Shaping a minibinder against a bacterial MaoC-like protein

The binder covers a patch of helix, loop and strand on a bacterial MaoC-like domain-containing protein. The surface is largely nonpolar and aromatic, with exposed backbone groups along one side and charged residues at its rim.

The target sequence is MKVIKSVDDALATIGEELGVSRWVDIDQSRIDSFADVTMDHQWIHVDVEKAKAESPYGATIAHGFLTLSLIPGVSKDNYRVENAKMGINYGLNKVRFLSAVTAGSRIRVRSELADATKVADDTVNLTVRHTVEIDGVDKPAAVAELIARFIW

The starting design, a 79-residue minibinder, is SSLLERMEAVIEAYEEVDRDSQFAMAEVFANMVSLIDEFEERKAAGETVEDEALAAKLVEELRDKKKEIIEQVVRENAQ

Modelled complex:
């Protein structure tokens, strides 16, 4: 867990690993809920029997966007910005979806501060590179650069 | 877009897909299966598709590409 205390502290932290989260279960009920809220019920995500019979992975898989969408909440284990008045989800740079996350797998998020940009004396943009790891699989599920703005 | 256009698009997507993205390969695979199923459902319902000879040819190509993906995943998991 990295604690970022100021704009200058953020700038000094560029290139460091911020932290690694706990494991999170990706079960079928989570995938089904995400399918419902995003209106994406493609069979490879939600049809357990069809995926068991026909998927090359022998199971359903999480949406790529489910994996991405978990990053902000899960990465709260990885770093904290002390005494900030506000943190803003400012957007993304790149996202790559790599390994498929089968139902029943566990994932975790590894976060690195790829860049920090001083916007004002009290404001920084953090470019955080998150790697979503799958328990027992060497190749990550996803790599995403999130831009978080913090104001003191 | 028509079933034929969508089948052609999925075949093109397979030819261009990043083979290092297991997830992207799974997405292409899922679309292939869905289009094969749609063709078979229309046929069973007695619906004619425009240019049935081309449709049958495209379905066979989808089945071949589906098999290639399965074989690739099996090989990768055996290593």
């Amino acid at each position: 867990m990295k604690v970022i205390k100021s704009v200058d502290d953020a700038l000094a932290t560029i290139g460091e690993e911020l932290g690694v989260s706990r494991w999170v279960d990706i079960d079928q009920s989570r995938i089904d809920s995400f399918a419902d809220v995003t209106m994406d019920h493609q069979w490879i995500h939600v049809d357990v029997e069809k995926a068991k019979a026909e998927s090359p992975y022998g199971a359903t898989i999480a949406h790529g966007f489910l994996t991405l969408s978990l990053i902000p909440g899960v990465s709260k284990d990885n770093y904290r910005v002390e005494n900030a008045k506000m943190g803003i989800n400012y957007g993304l740079n790149k996202v790559r979806f790599l390994s498929a996350v089968t139902a029943g797998s566990r994932i975790r998020v590894r976060s690195e501060l790829a860049d920090a940009t001083k916007v004002a004396d009290d404001t920084v943009n953090l470019t955080v590179r998150h790697t979503v790891e799958i328990d027992g699989v060497d190749k990550p599920a996803a790599v995403a650069e999130l831009i978080a703005r913090f104001i003191w | 877009s028509s079933l034929l256009e969508r089948m052609e698009a999925v075949i093109e997507a397979y030819e261009e897909v990043d083979r290092d993205s297991q997830f992207a390969m799974a997405e292409v695979f899922a679309n292939m299966v869905s289009l094969i199923d749609e063709f078979e459902e229309r046929k069973a319902a007695g619906e004619t598709v425009e240019d049935e000879a081309l449709a049958a040819k495209l379905v066979e190509e989808l089945r071949d590409k589906k098999k290639e993906i399965i074989e690739q995943v099996v090989r990768e998991n055996a290593q």

The binder's second helix lies across target W43, I44, P56 and Y57. At the start of this helix, binder Q22 and F23 form backbone hydrogen bonds with target L98, while the third helix adds contacts with target E54, P56 and Y57. All structures and outcomes here are computed, and none is measured. Each round makes replacements in the best design so far and is compared with it.

The first round combines Q22I and A30I, and the binder likely holds more loosely. Originally, binder Q22 bonds through its backbone to target Y57 and L98, and binder A30 nestles against target W43 and I44. The variant cannot be placed reliably on the target, so its contacts are unknown. Either branched side chain could be responsible, and both are dropped.

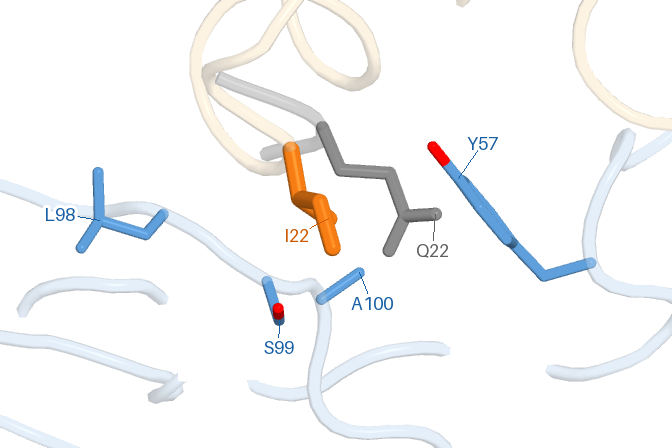
Q22I near target Y57 and L98, with the variant laid onto the earlier design's pose; in all close-ups the old side chain is gray, the new one orange and target residues blue. These views use one predicted model apiece and draw its polar contacts as dashes; the text follows the consensus of the predictions, so the two can differ.

With D18E and A30M, predicted affinity slips. Binder D18 had formed a salt bridge with target R96, and A30 had rested on target W43 and I44. Again no dependable binding arrangement emerges. Glutamate keeps the charge but lengthens the side chain, methionine adds bulk, and their effects cannot be separated. Neither is kept.

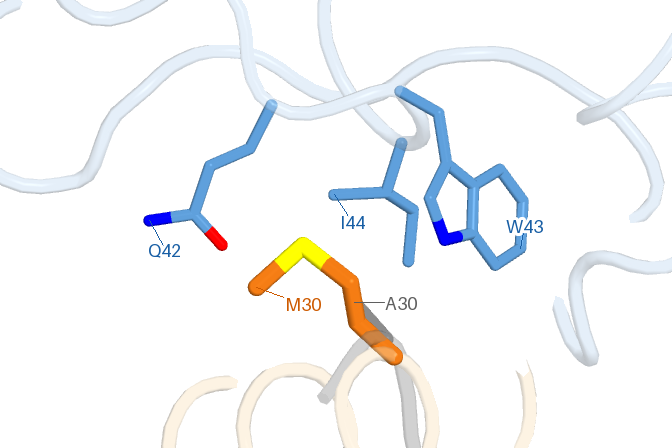
A30M beside target Q42, W43 and I44.

For E27M, the computed effect on binding is strongly positive. The glutamate only grazed target Q42 and H45, whereas methionine lies against target I44 and H45. A flexible, nonpolar chain probably suits this spot because it covers the isoleucine without burying a charge. E27M is carried forward.

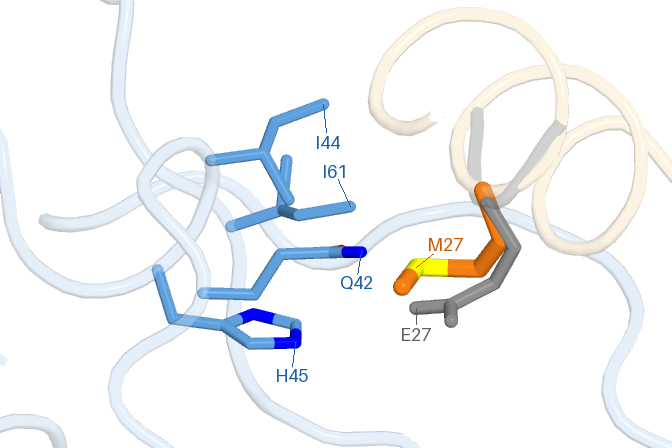
E27M among target Q42, I44, H45 and I61.

F23I seems to hurt predicted binding. The phenylalanine ring reached target I61, H63, G64 and F97. Isoleucine keeps F97 and the backbone bond to L98 and picks up A100, but loses the rest, and binder M27 leaves target I44. The shorter, branched chain apparently cannot fill the space a ring occupies, so phenylalanine stays.

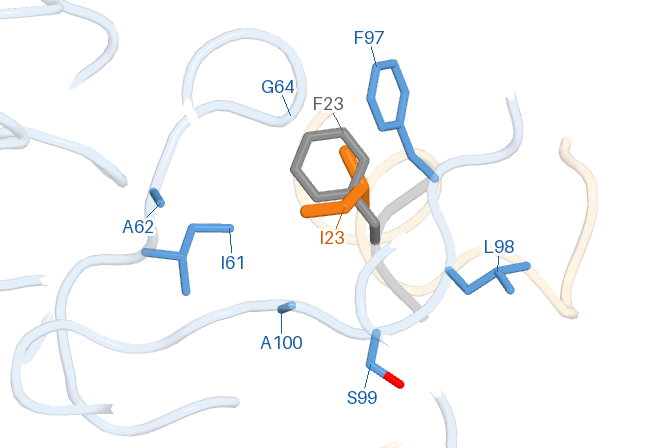
F23I near target I61, G64, F97 and A100.

Given F29Y and V33T, the binder is expected to bind about as strongly as before. Tyrosine retains the ring's contacts with target W43, E54 and P56 and adds a hydrogen bond to the E54 backbone, while threonine still touches W43. Elsewhere, binder Q22 gains a hydrogen bond to target Y57, but the bond from binder S34 to target W43 and the salt bridge from binder K66 to target E54 disappear. Gains and losses may cancel, and the pair is not adopted.

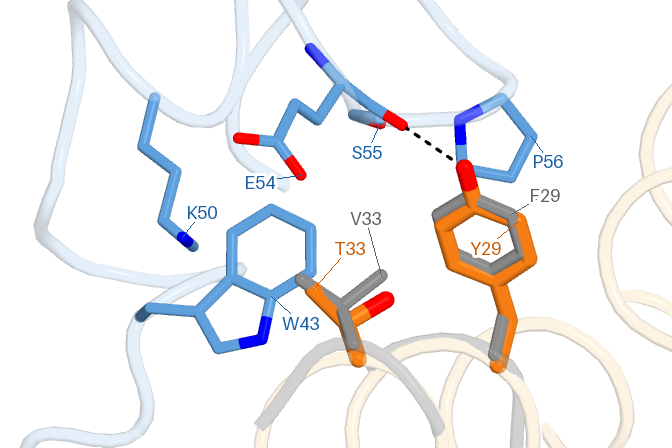
F29Y and V33T alongside target W43, E54 and P56.

F23Y with V74R leaves the modelled hold on the target tighter. Tyrosine preserves the phenylalanine's contacts and adds a hydrogen bond to the backbone of target G64, while binder M27 shifts from target I44 to I61. Position 74 makes no lasting contact as either valine or arginine. The new bond is a tempting explanation, but this round cannot assign credit to either replacement. Both are carried forward.

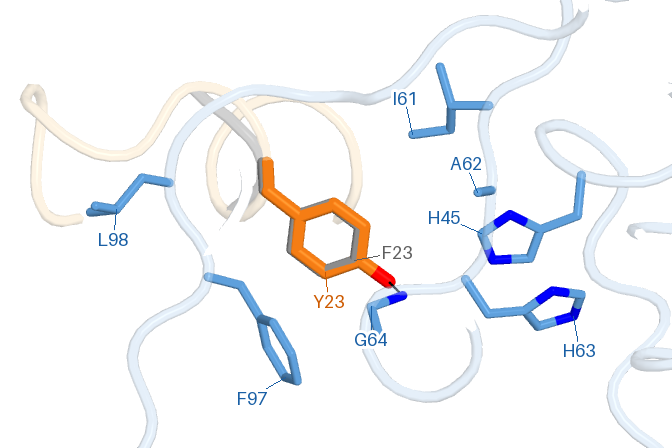
F23Y among target I61, H63, G64 and F97.

V73K likely loosens binding. Lysine touches target P56 and Y57, as valine did, and binder A26 gains contact with Y57. The contacts alone do not explain the decline, though a charged group may be a poor neighbor for these two rings. The replacement is discarded.

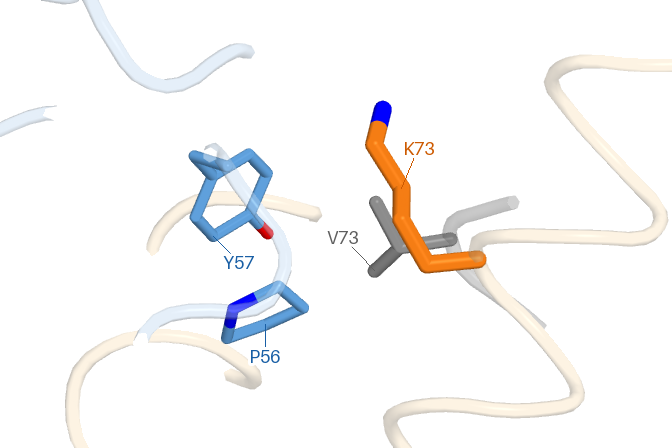
V73K next to target P56 and Y57.

With V73I, predicted affinity climbs. Isoleucine also meets target P56 and Y57, and its extra carbon plausibly improves the fit while keeping the surface nonpolar. Binder Q22 gains a hydrogen bond to target Y57, binder Y23 reaches target A100, and binder M27 returns from target I61 to I44. V73I joins the best design so far.

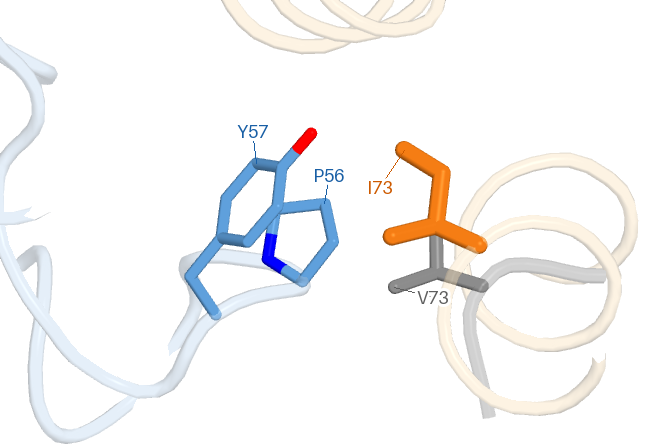
V73I next to target P56 and Y57.

The computed effect of T48P is essentially flat. Neither residue in this binder loop makes sustained contact with the target, although binder Q22 now leans on target Y57. Proline restricts the backbone, but to no evident benefit here, and threonine remains.

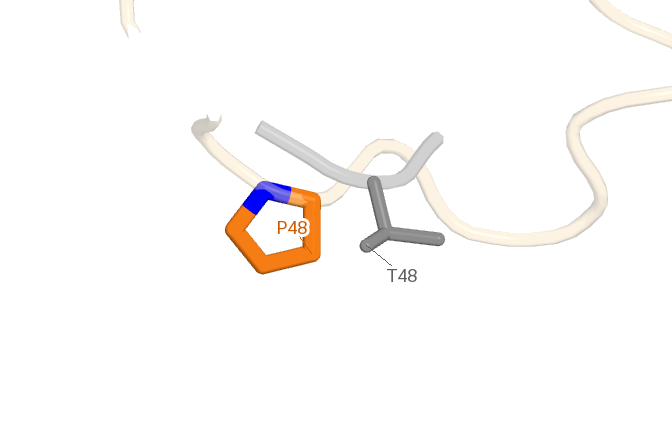
T48P, with no target residue close enough to be drawn.

N31H seems to do little to predicted binding. Asparagine and histidine both merely brush target Q42, and binder Q22 again settles against target Y57. Exchanging polar groups at this margin appears to matter little, and the replacement is left out.

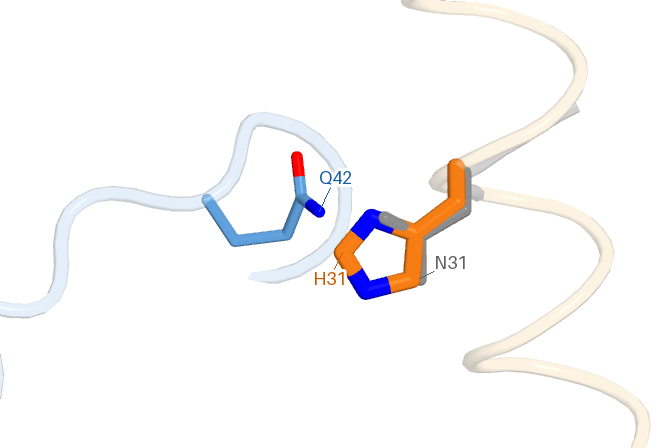
N31H near target Q42.

Given Y23F, the binder is expected to bind about as strongly as the best design so far. The ring loses its hydrogen bond to target G64 and its contacts with I61 and H63, but still meets G64, F97 and A100 and now lies against L98 and S99. The hydroxyl thus appears dispensable in this setting, which cautions against crediting it for the earlier gain from F23Y with V74R. Tyrosine is retained.

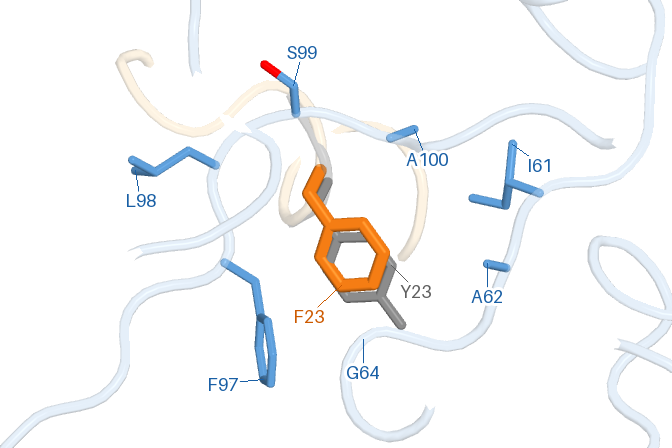
Y23F near target G64, F97, L98, S99 and A100.

A26I leaves the modelled grip tighter. Alanine touched only target Y57, whereas isoleucine spans I44, P56, Y57 and I61, apparently filling a nonpolar hollow. Its neighbors adjust: binder F29 gains target S55, and binder Y23 trades target I61, H63 and A100 for S99. A26I is carried forward.

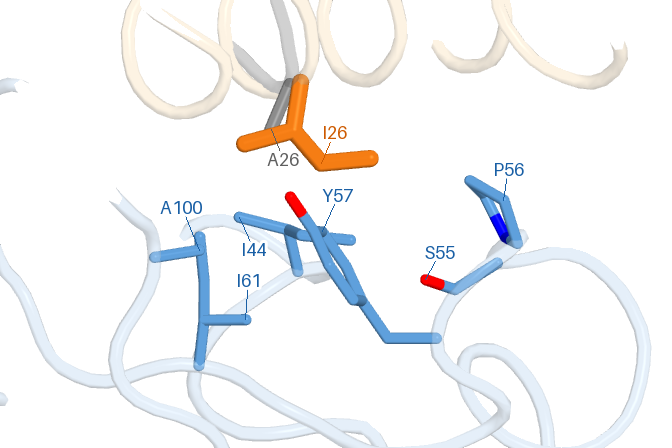
A26I among target I44, P56, Y57 and I61.

S21F likely makes binding much looser. Serine formed a hydrogen bond with the backbone of target F97, which the phenylalanine side chain cannot do, and the ring rests on target R96 instead. Binder Y23 also slides from target L98 and S99 toward I61. A small polar group seems far better suited to this exposed backbone, and serine stays.

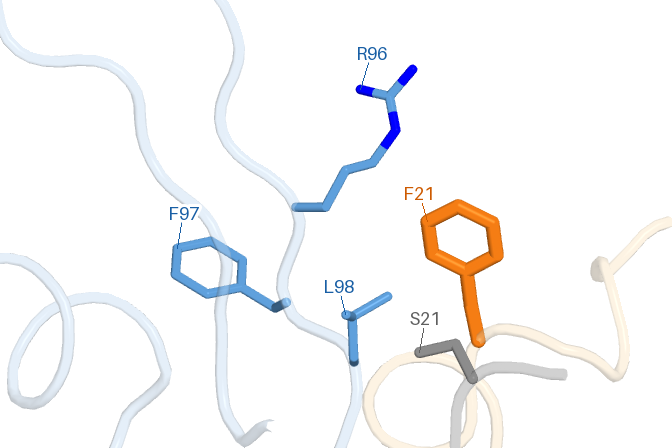
S21F beside target R96, F97 and L98.

With Q22F, predicted affinity falls sharply. The ring lies against target Y57, L98, S99 and A100, but the glutamine's hydrogen bonds to Y57 and L98 vanish. So do the bonds from binder D20, S21 and Y23 to target K139, F97 and L98, respectively. Binder A30 gains target Q42, while binder D37 approaches the like-charged target E54. The added packing probably costs the alignment of this whole stretch, and the replacement is rejected.

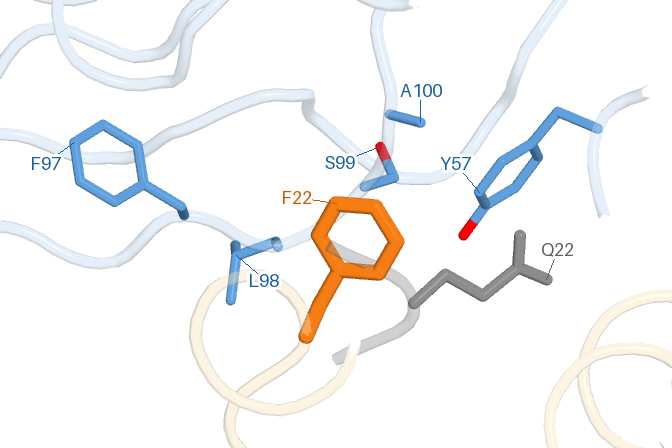
Q22F near target Y57, L98, S99 and A100.

For E71A, the computed outcome is about neutral. Neither side chain at this position in the binder's third helix engages the target consistently, so removing the charge has little apparent consequence. Glutamate remains.

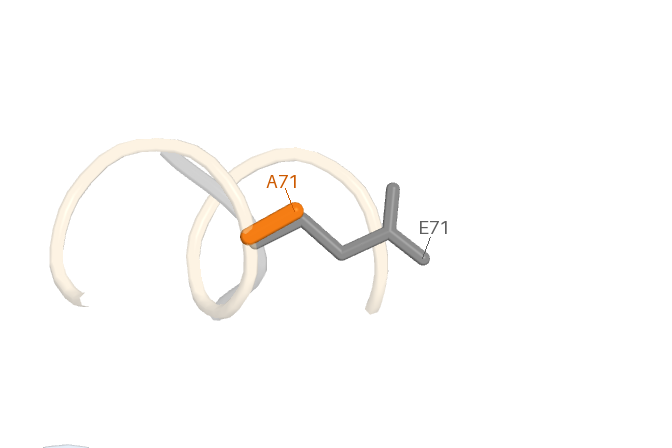
E71A, with no target residue near enough to be shown.

V33I seems to weaken predicted binding. Valine touched target W43, and isoleucine extends to E54 as well. Binder Y23 gains target I61, but the salt bridge between binder K66 and target E54 breaks. The larger side chain may crowd this charged rim. The broken bridge is unlikely to be the whole explanation, since F29Y with V33T also lost it without a net penalty. Valine is kept.

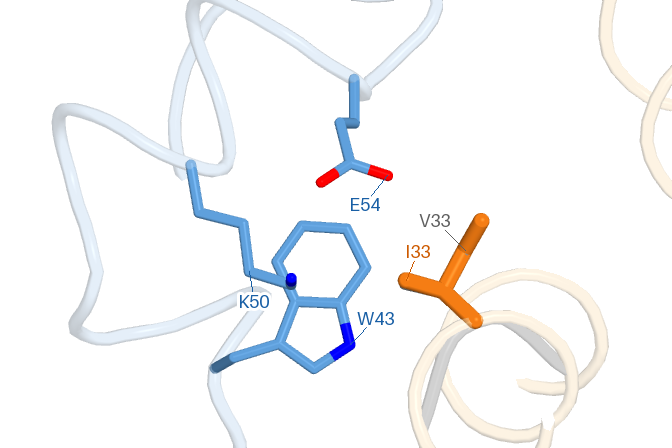
V33I near target W43, K50 and E54.

Given A30Y, the binder is expected to bind less strongly. Tyrosine keeps the alanine's contacts with target W43 and I44, including the backbone bond to W43, and adds Q42. However, binder M27 loses target I44 and H45, and binder D37 nears the negative charge of target E54. The ring seems to displace a useful neighbor, consistent with the poor showing of both earlier pairs that enlarged position 30. Alanine stays.

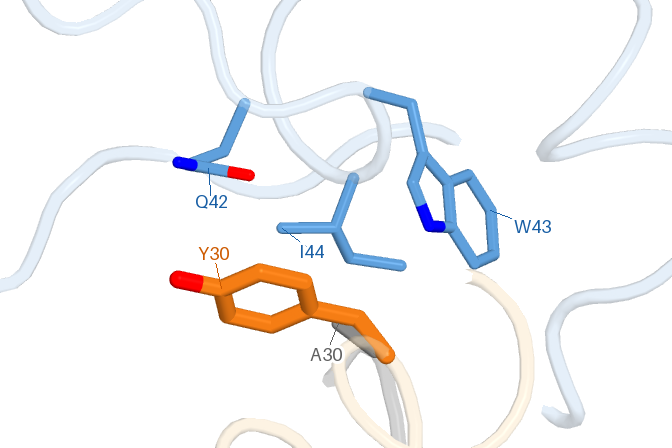
A30Y beside target Q42, W43 and I44.

Y23Q leaves the modelled hold much looser. Glutamine keeps target F97 and the backbone bond to L98, but gives up the tyrosine's packing against G64, L98 and S99 and its hydrogen bond to G64. Since phenylalanine manages without that bond, the loss of a broad ring is the likelier cause. The replacement is discarded.

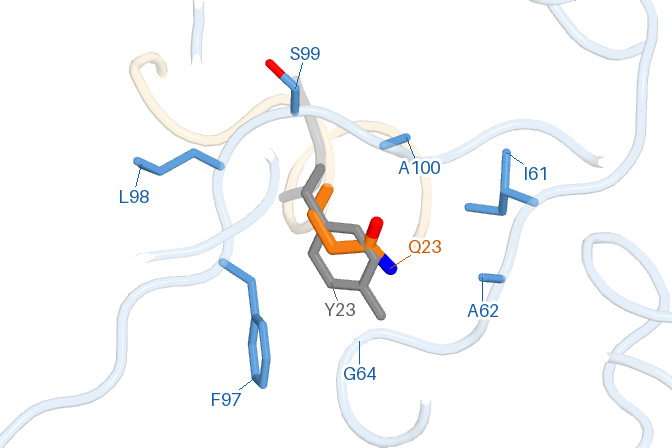
Y23Q near target G64, F97, L98 and S99.

Y23H likely loosens binding. Histidine retains target F97 and L98 but lacks the tyrosine's reach to G64 and S99, and binder D37 moves close to the like-charged target E54. A smaller, more polar ring appears to be only a partial substitute, so tyrosine remains.

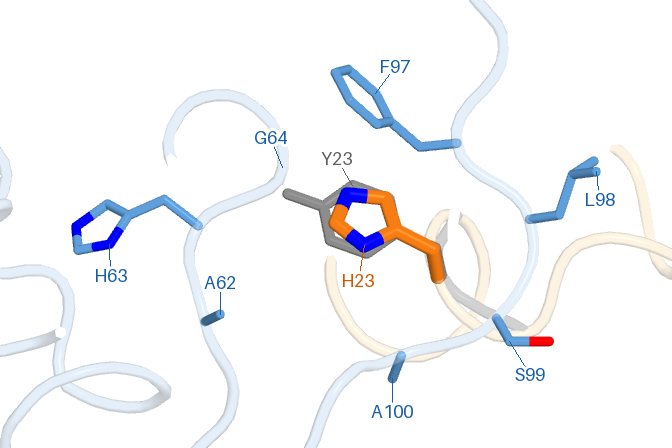
Y23H near target G64, F97, L98 and S99.

The best design overall carries F23Y, A26I, E27M, V73I and V74R. Its interface is modelled with confidence, and it is predicted to bind far better than the starting design.

Its sequence is SSLLERMEAVIEAYEEVDRDSQYAMIMVFANMVSLIDEFEERKAAGETVEDEALAAKLVEELRDKKKEIIEQIRRENAQ

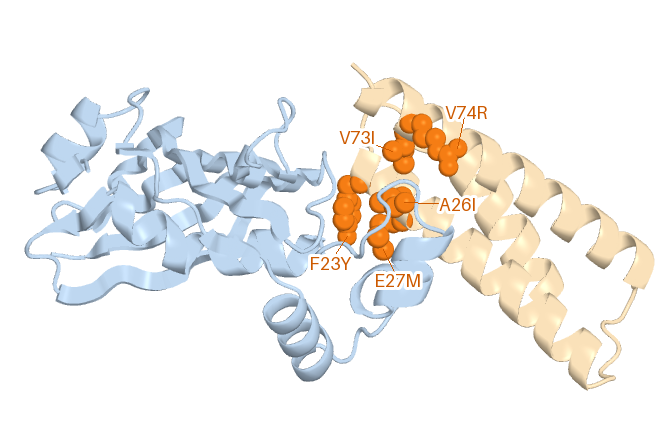
The whole final complex, with the target pale blue, the binder pale orange and side chains that differ from the start shown as orange spheres.

The predictions favor a binder that pairs precise hydrogen bonding with well-fitted nonpolar packing. Binder positions 20 to 23 bond to target K139, F97 and L98, with serine preferred at 21, glutamine at 22, and phenylalanine or tyrosine at 23. Isoleucine at binder position 26 and methionine at 27 cover the patch around target I44, H45, P56, Y57 and I61, and isoleucine at 73 backs up the contact with P56 and Y57. Target W43 is met by an aromatic ring at binder position 29, alanine at 30 and a valine-sized residue at 33, while binder D37 and K66 pair with target K50 and E54 at the rim.

The predictions disfavor bulky rings at binder positions 21 and 22, smaller or more polar substitutes for the six-membered ring at 23, extra bulk at 30 or 33, and lysine at 73. Added nonpolar surface is expected to help where it fills available space and leaves the neighboring contacts largely intact.